# Tuning a nanobody against a DUF2384 protein

Our target is a DUF2384 domain-containing protein from Acetobacteraceae, possibly just one domain of it. The site combines an N-terminal loop with nearby helices.

The target's sequence: MGHIQTTPPDIIRQGLPVTAANAAVEAGQISLAELDRLAIPRKTLAHRNTLGRLTAEQSDRLDRLLRMIGLAETTFGDARQAAIWLRRPTAALDGEAPLELLDTDVGCRMVENLLGRIAHGIAA

Our starting nanobody: EVQLVESGGGLVQPGGSLRLSCAASGRTSSIGLMAWFRQAPGQEREFVAGIKLSVGKTLYADSVRGRFTNSRDNSKNTLYLQMNSLRAEDTAVYYCAASDGNYGYYLLIPEAFDYWGQGTLVTVSS

This is the structural model for those sequences.
Amino acid sequence: MGHIQTTPPDIIRQGLPVTAANAAVEAGQISLAELDRLAIPRKTLAHRNTLGRLTAEQSDRLDRLLRMIGLAETTFGDARQAAIWLRRPTAALDGEAPLELLDTDVGCRMVENLLGRIAHGIAA
Amino acid sequence: EVQLVESGGGLVQPGGSLRLSCAASGRTSSIGLMAWFRQAPGQEREFVAGIKLSVGKTLYADSVRGRFTNSRDNSKNTLYLQMNSLRAEDTAVYYCAASDGNYGYYLLIPEAFDYWGQGTLVTVSS
Repeated sequence: MGHIQTTPPDIIRQGLPVTAANAAVEAGQISLAELDRLAIPRKTLAHRNTLGRLTAEQSDRLDRLLRMIGLAETTFGDARQAAIWLRRPTAALDGEAPLELLDTDVGCRMVENLLGRIAHGIAA
Repeated sequence: EVQLVESGGGLVQPGGSLRLSCAASGRTSSIGLMAWFRQAPGQEREFVAGIKLSVGKTLYADSVRGRFTNSRDNSKNTLYLQMNSLRAEDTAVYYCAASDGNYGYYLLIPEAFDYWGQGTLVTVSS
């Protein structure tokens, strides 16, 4: 069963390093445009101080978004398949792409439930 | 419980090369992140290179990009760091680290790592 570990709350409260956002973009988990739309404004990411930290609020949104992307990667066992699925309009989500739902808690729960169904079907 | 054992450190002249190894043993199936950190005397541990295993891509600190290459042998649970074009400022104790958790992203700070090797010394001296 795919499981994503929760980032310790104290790390979120202190603020994630800006490099966590940049790393996700560099690694191809999310594009800069997607990140701007879903979690962290482009102006924040344009700040090039690699020693800088995000606010607690920005860190919480980023952590949630990236945990969901990671859950998809674990569910499919393939980062490329997960990336395609996240961006594919899906009837189960009323025609929304799963990635576009990850800007809210409710959307994340809907996507998590759908991934759970996929995982059980794959395991079965 | 995971054990990490580094090897391959030593004395080398500027411009030289070394290859570090980090052998992981124990319950390695739960490892989600592996990384190299380094610590020079009187300084804090500094990120060098790291990999999120589900993604498979290594990210590098700017100070080593283009000179160091991270690679993995899954059959031996071993992480390698090929260090080329070494400079005096690369002198440090190099640590292998692994996270027992899967955070879904590259959380490449020391606080995110559960297991640490004892370190291997690299000295770059003219």

Numbering runs sequentially along each chain, with no antibody scheme. Every structure here is computed, and each mutation's effect is inferred from those predictions, never measured.

At the start, the binder's CDR3 runs along the target's Gln5 to Thr7 and reaches onto the helices, while CDR2 and framework Arg65 meet the target's Glu26. Each variant is built on, and compared with, the best design so far: the baseline.

## Ile109 to Thr

Upon mutating Ile109 to Thr, the complex is predicted to form far less readily. This CDR3 isoleucine rests against the target's Ile11 and Pro17; with threonine, no reliable pose emerges. That nonpolar patch probably suits a smaller, hydroxyl-bearing side chain poorly.

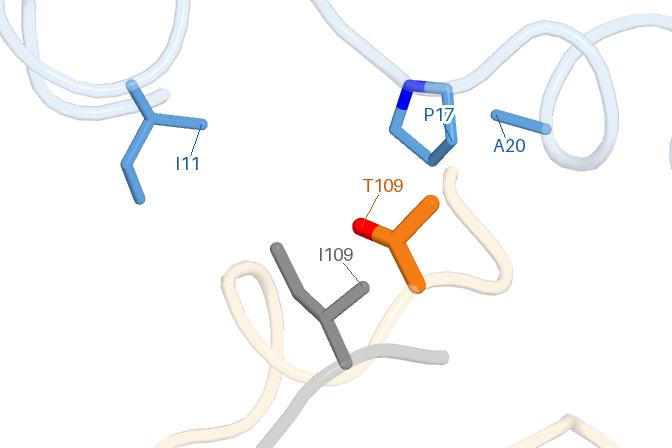
Ile109 to Thr near target Ile11 and Pro17, with old side chains gray, new ones orange and target residues blue. Only one of the repeated predictions is pictured each time, with dashes for its possible hydrogen bonds; some don't hold up in repeat predictions, and the text doesn't count them.

## Gly104 to Leu

The Gly104 to Leu variant is predicted to bind worse. In CDR3, glycine's backbone hydrogen bond to the target's Gln29 gives way to leucine packing against that residue. The binder shifts, gaining contacts elsewhere but loosening CDR2's hold on the target's Glu26. There seems to be little room for a side chain.

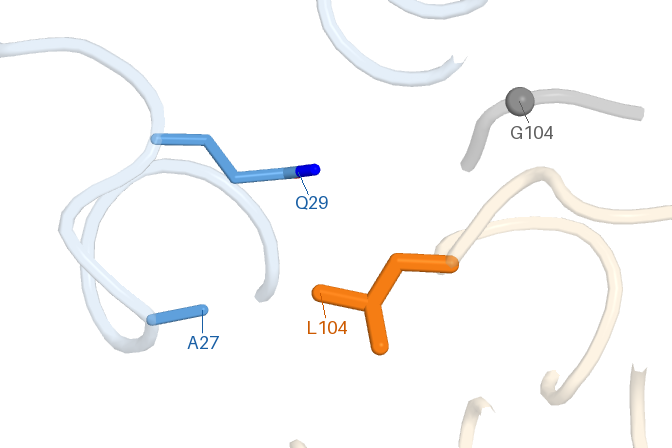
Gly104 to Leu near target Ala27 and Gln29, with the old binder superposed on the new pose.

## Gly101 to Phe, Tyr105 to Arg

Here's what Gly101 to Phe with Tyr105 to Arg does: it sharply lowers predicted affinity. In CDR3, Gly101 hydrogen-bonds to the target's Gln5, while Tyr105 bonds to its Thr7 and Asp63 and touches Leu66. Arginine might seem a natural partner for Asp63, yet no convincing pose appears. Either mutation could be responsible.

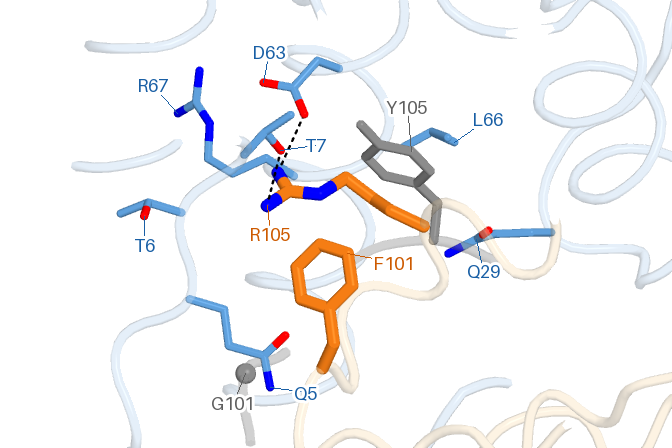
Gly101 to Phe and Tyr105 to Arg near target Gln5, Thr7 and Asp63.

## Asp100 to Ser, Gly101 to Tyr

With Asp100 to Ser and Gly101 to Tyr, the modelled complex forms more readily. Asp100, in CDR3, only grazes the target's Gln5, and serine makes no lasting contact. Tyr101 leans on Gln5, replacing glycine's backbone hydrogen bond. New packing or the lost negative charge could explain the gain. Both mutations enter the baseline.

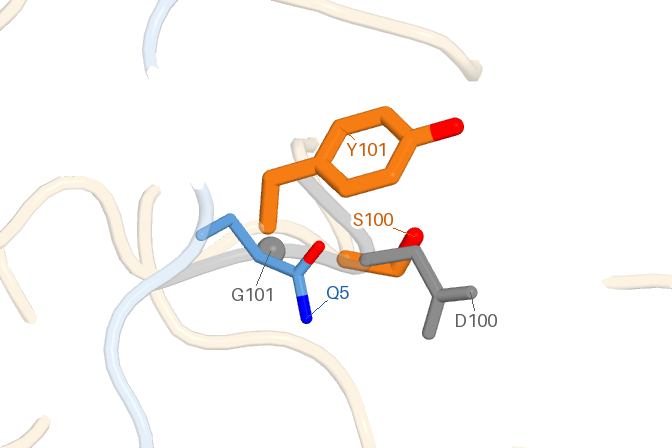
Asp100 to Ser and Gly101 to Tyr beside target Gln5.

## Leu59 to Asn, Asn102 to Phe

The Leu59 to Asn, Asn102 to Phe variant is expected to bind far worse. CDR2's Leu59 lies against the target's Ala23 and Glu26, and CDR3's Asn102 pairs backbone to backbone with its Gln5. The variant finds no dependable placement. Making the first polar or the second bulky could be the cause.

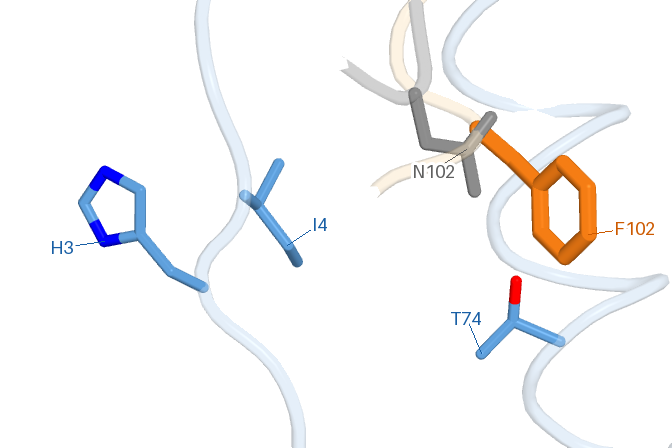
Asn102 to Phe near target His3, Ile4 and Thr74.

## Gly104 to Gln

Gly104 to Gln cuts predicted affinity steeply. Glycine bonds through its backbone to the target's Gln29, whereas glutamine leaves the pose uncertain. A polar side chain fares even worse than leucine, suggesting a need for glycine's small size or flexibility.

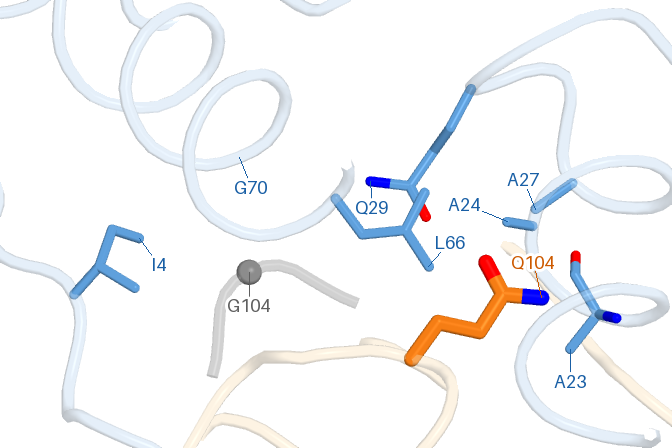
Gly104 to Gln near target Ala27 and Gln29, superposed on the baseline pose.

## Gly104 to Asn, Leu107 to Tyr

Upon mutating Gly104 to Asn and Leu107 to Tyr, the complex is predicted to form much less readily. CDR3's Leu107 only brushes the target's Thr7, Leu16 and Pro17, and Gly104 supplies the bond to Gln29. No trustworthy pose remains. Earlier variants make losing glycine the likelier cause, though tyrosine's bulk may contribute.

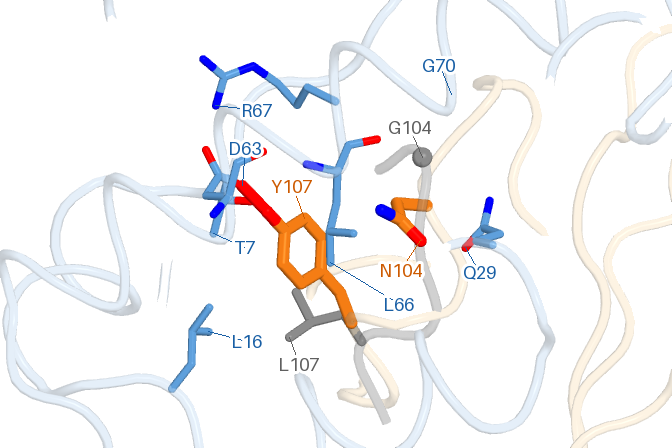
Gly104 to Asn and Leu107 to Tyr near target Thr7, Leu16 and Gln29.

## Tyr101 to Val

The Tyr101 to Val variant is expected to bind about equally well. Valine sits against the target's Gln5 just as tyrosine does, so the aromatic ring appears dispensable. The baseline keeps tyrosine.

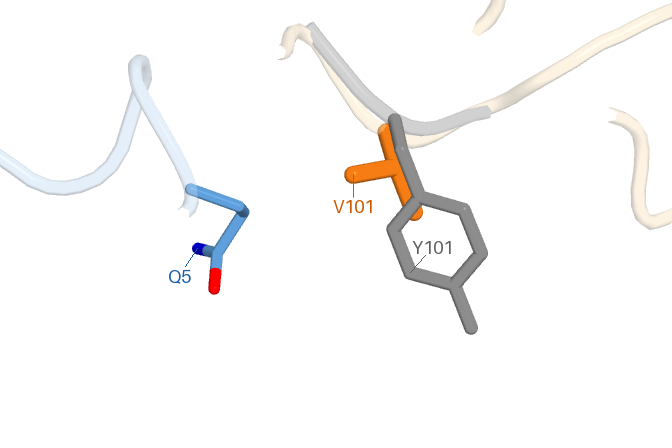
Tyr101 to Val beside target Gln5.

## Tyr103 to Asn

Here's what Tyr103 to Asn does: it greatly lowers predicted affinity. This CDR3 ring lies along the target's Gln5, Thr6 and Thr7, and with asparagine the binder has no clear placement. A short amide probably cannot cover that stretch of loop.

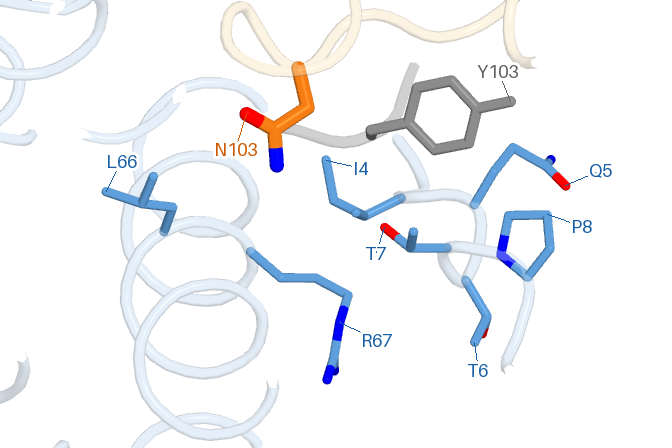
Tyr103 to Asn near target Gln5 to Thr7, superposed on the baseline pose.

## Tyr105 to Ile, Tyr106 to Thr

With Tyr105 to Ile and Tyr106 to Thr, the modelled complex forms far less readily. Tyr105 bonds to the target's Thr7 and Asp63 and contacts Ala20 and Leu66; its CDR3 neighbor Tyr106 covers Ala23 and Ala27. No reliable pose survives. Shorter, branched replacements plausibly lack the reach, but we cannot separate their effects.

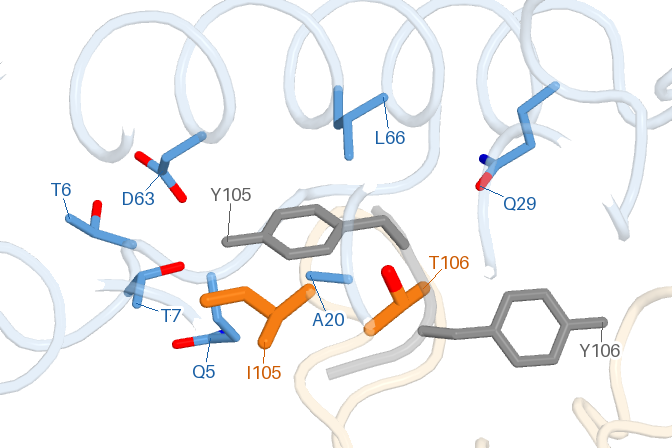
Tyr105 to Ile and Tyr106 to Thr near target Thr7, Ala20 and Asp63, superposed on the baseline pose.

## Ile31 to Thr, Tyr101 to Gly

The Ile31 to Thr, Tyr101 to Gly variant is predicted to bind better. Position 31, in CDR1, makes no steady target contact with either residue. Gly101 gives up packing and recovers its backbone hydrogen bond to the target's Gln5. That bond may help, or threonine may act indirectly. Both mutations are carried forward, leaving Ser100 as the only survivor of the earlier gain.

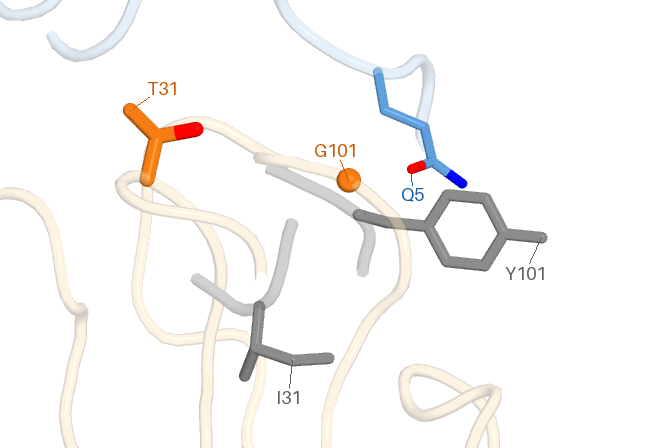
Ile31 to Thr and Tyr101 to Gly, with target Gln5.

## Tyr103 to Phe, Tyr106 to Glu

Tyr103 to Phe with Tyr106 to Glu lowers predicted affinity. Phenylalanine still lines the target's loop, but glutamate abandons Ala23 and Ala27 and merely grazes Ala20. The binder's Lys52 also loses a salt bridge to the target's Glu73, and Lys57 releases Glu26 and Ala27. I suspect the glutamate, a charge replacing a ring over nonpolar surface, though it isn't tested alone.

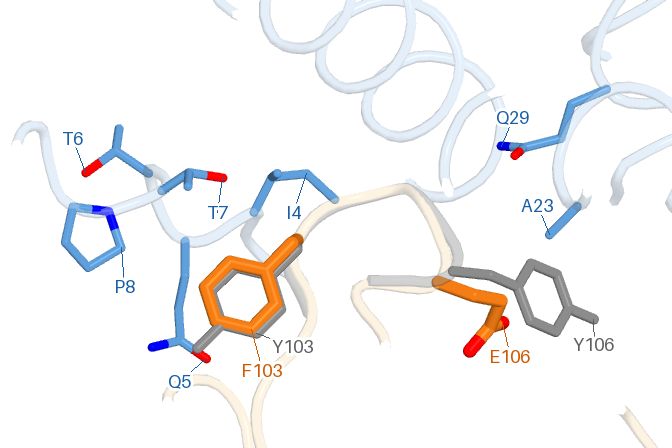
Tyr103 to Phe and Tyr106 to Glu near target Gln5, Thr7 and Ala23.

## Tyr105 to Asp

Upon mutating Tyr105 to Asp, the complex is predicted to form about as readily. However, the binder docks differently: aspartate meets the target's Gln5, and tyrosine's contacts with Thr7, Asp63 and Leu66 disappear. So this tie doesn't show that aspartate can do tyrosine's job. The baseline stays.

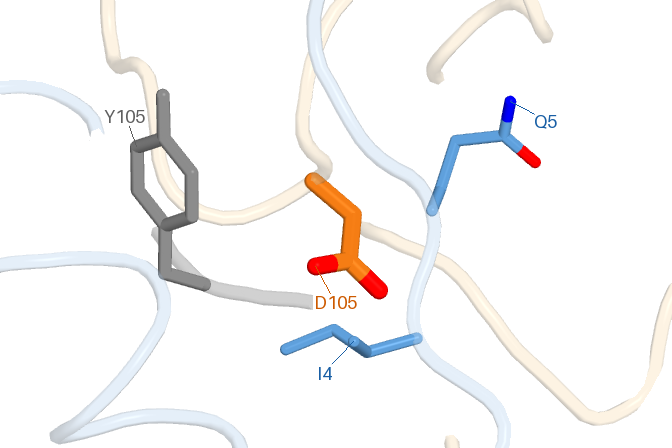
Tyr105 to Asp near target Ile4 and Gln5, with the old binder superposed on the new pose.

## Lys57 to Phe, Tyr106 to Gln

The Lys57 to Phe, Tyr106 to Gln variant is expected to bind much worse. CDR2's Lys57 hydrogen-bonds to the backbone of the target's Glu26 and touches Ala27, which Tyr106 also covers. The pose becomes uncertain. Phenylalanine cannot donate that bond and glutamine offers less nonpolar surface, so either could matter.

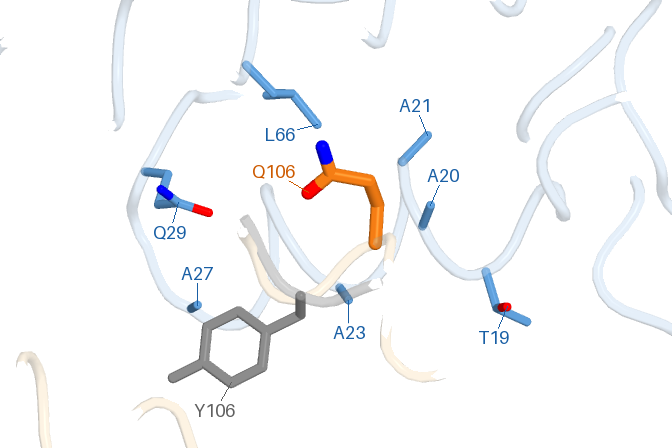
Tyr106 to Gln near target Ala23 and Ala27, superposed on the baseline pose.

## Ser99 to Ile, Ser100 to Asp

Here's what Ser99 to Ile with Ser100 to Asp does: it sharply lowers predicted affinity. These CDR3 serines have almost no target contact, and their replacements make none that lasts. Yet the binder's Gly101 and Asn102 both lose their backbone bonds to the target's Gln5. Added bulk or charge may reshape the binder's loop.

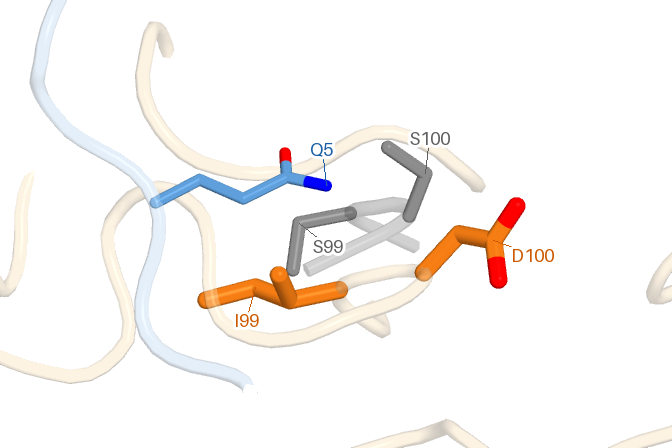
Ser99 to Ile and Ser100 to Asp, with target Gln5.

## Tyr103 to Thr, Tyr106 to Ser

With Tyr103 to Thr and Tyr106 to Ser, the modelled complex forms far less readily. Both rings' packing vanishes and the binder shifts. Thr103 and Ser106 make backbone hydrogen bonds to the target's Thr74 and Gln29, but those from binder positions 101, 102 and 104 are lost. The rings probably help hold CDR3 in register.

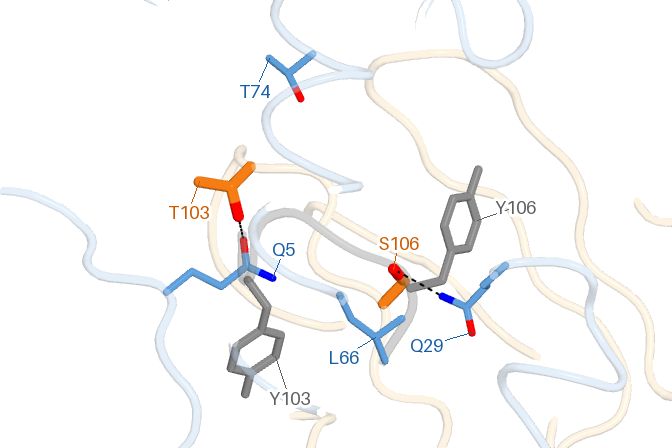
Tyr103 to Thr and Tyr106 to Ser near target Gln29 and Thr74, with the old binder superposed on the new pose.

## Leu59 to Ile

The Leu59 to Ile variant is predicted to bind better. Isoleucine retains contact with the target's Ala23 and Glu26 but drops Ala27, and the binder's Lys57 loses its hydrogen bond to Glu26. The contacts don't explain the gain; the branched shape may simply fit better. This becomes the baseline.

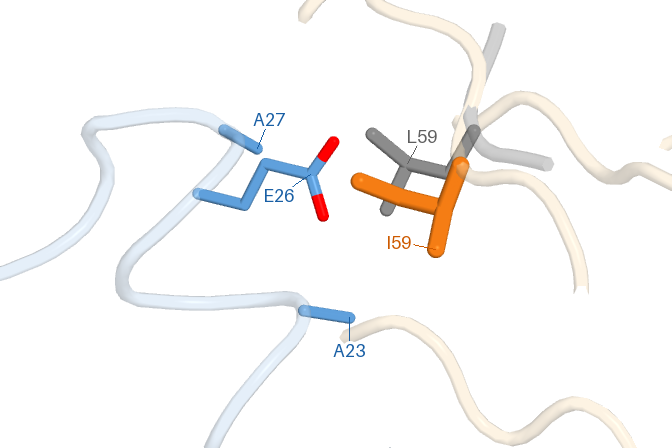
Leu59 to Ile near target Ala23, Glu26 and Ala27.

## Leu107 to Met

Leu107 to Met lowers predicted affinity. Where leucine makes only glancing contact, methionine presses against the target's Thr7 and Ile11. The binder's Tyr105 gains contact with Arg67 but loses its hydrogen bond to Thr7, so the longer side chain may disturb its neighbor.

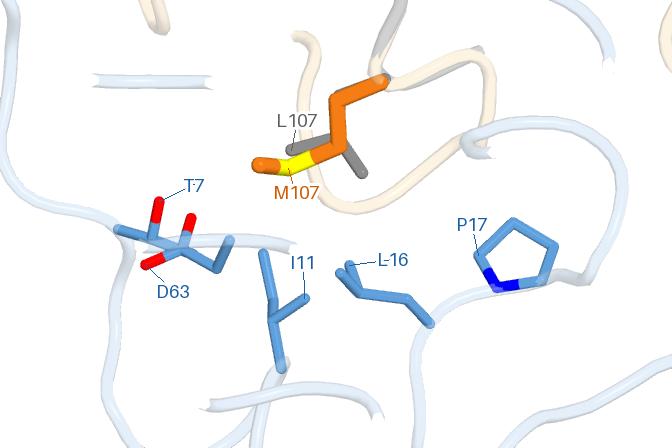
Leu107 to Met near target Thr7 and Ile11.

## The resulting design

The best design carries Ile31 to Thr, Leu59 to Ile and Asp100 to Ser. Its modelled interface is confident, and it is predicted to bind far better than the start.

Its sequence: EVQLVESGGGLVQPGGSLRLSCAASGRTSSTGLMAWFRQAPGQEREFVAGIKLSVGKTIYADSVRGRFTNSRDNSKNTLYLQMNSLRAEDTAVYYCAASSGNYGYYLLIPEAFDYWGQGTLVTVSS

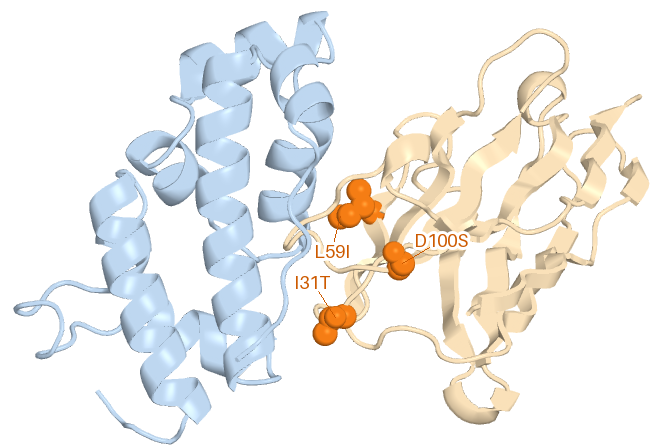
The final complex, target pale blue and binder pale orange, with side chains that differ from the start as orange spheres.

## What this target wants

The predictions favor a CDR3 that pairs Asn102's backbone with the target's Gln5 and keeps glycine at 104 beside Gln29. They favor a ring at 103 along the target's loop, tyrosine at 106 over Ala23 and Ala27, and nonpolar Ile109 against Ile11 and Pro17. In this pose, Tyr105 bridges the target's Thr7 and Asp63.

Outside CDR3, the favored binder places Ile59 and Lys57 against the helix bearing Glu26, with salt bridges from Arg65 to that glutamate and from Lys52 to the target's Glu73. Serines at 99 and 100 accompany the best predictions, while 101 accepts several side chains.

The predictions discourage a side chain at 104, small or polar replacements at 103, 106 and 109, and methionine at 107, although the evidence at 106 comes entirely from paired mutations.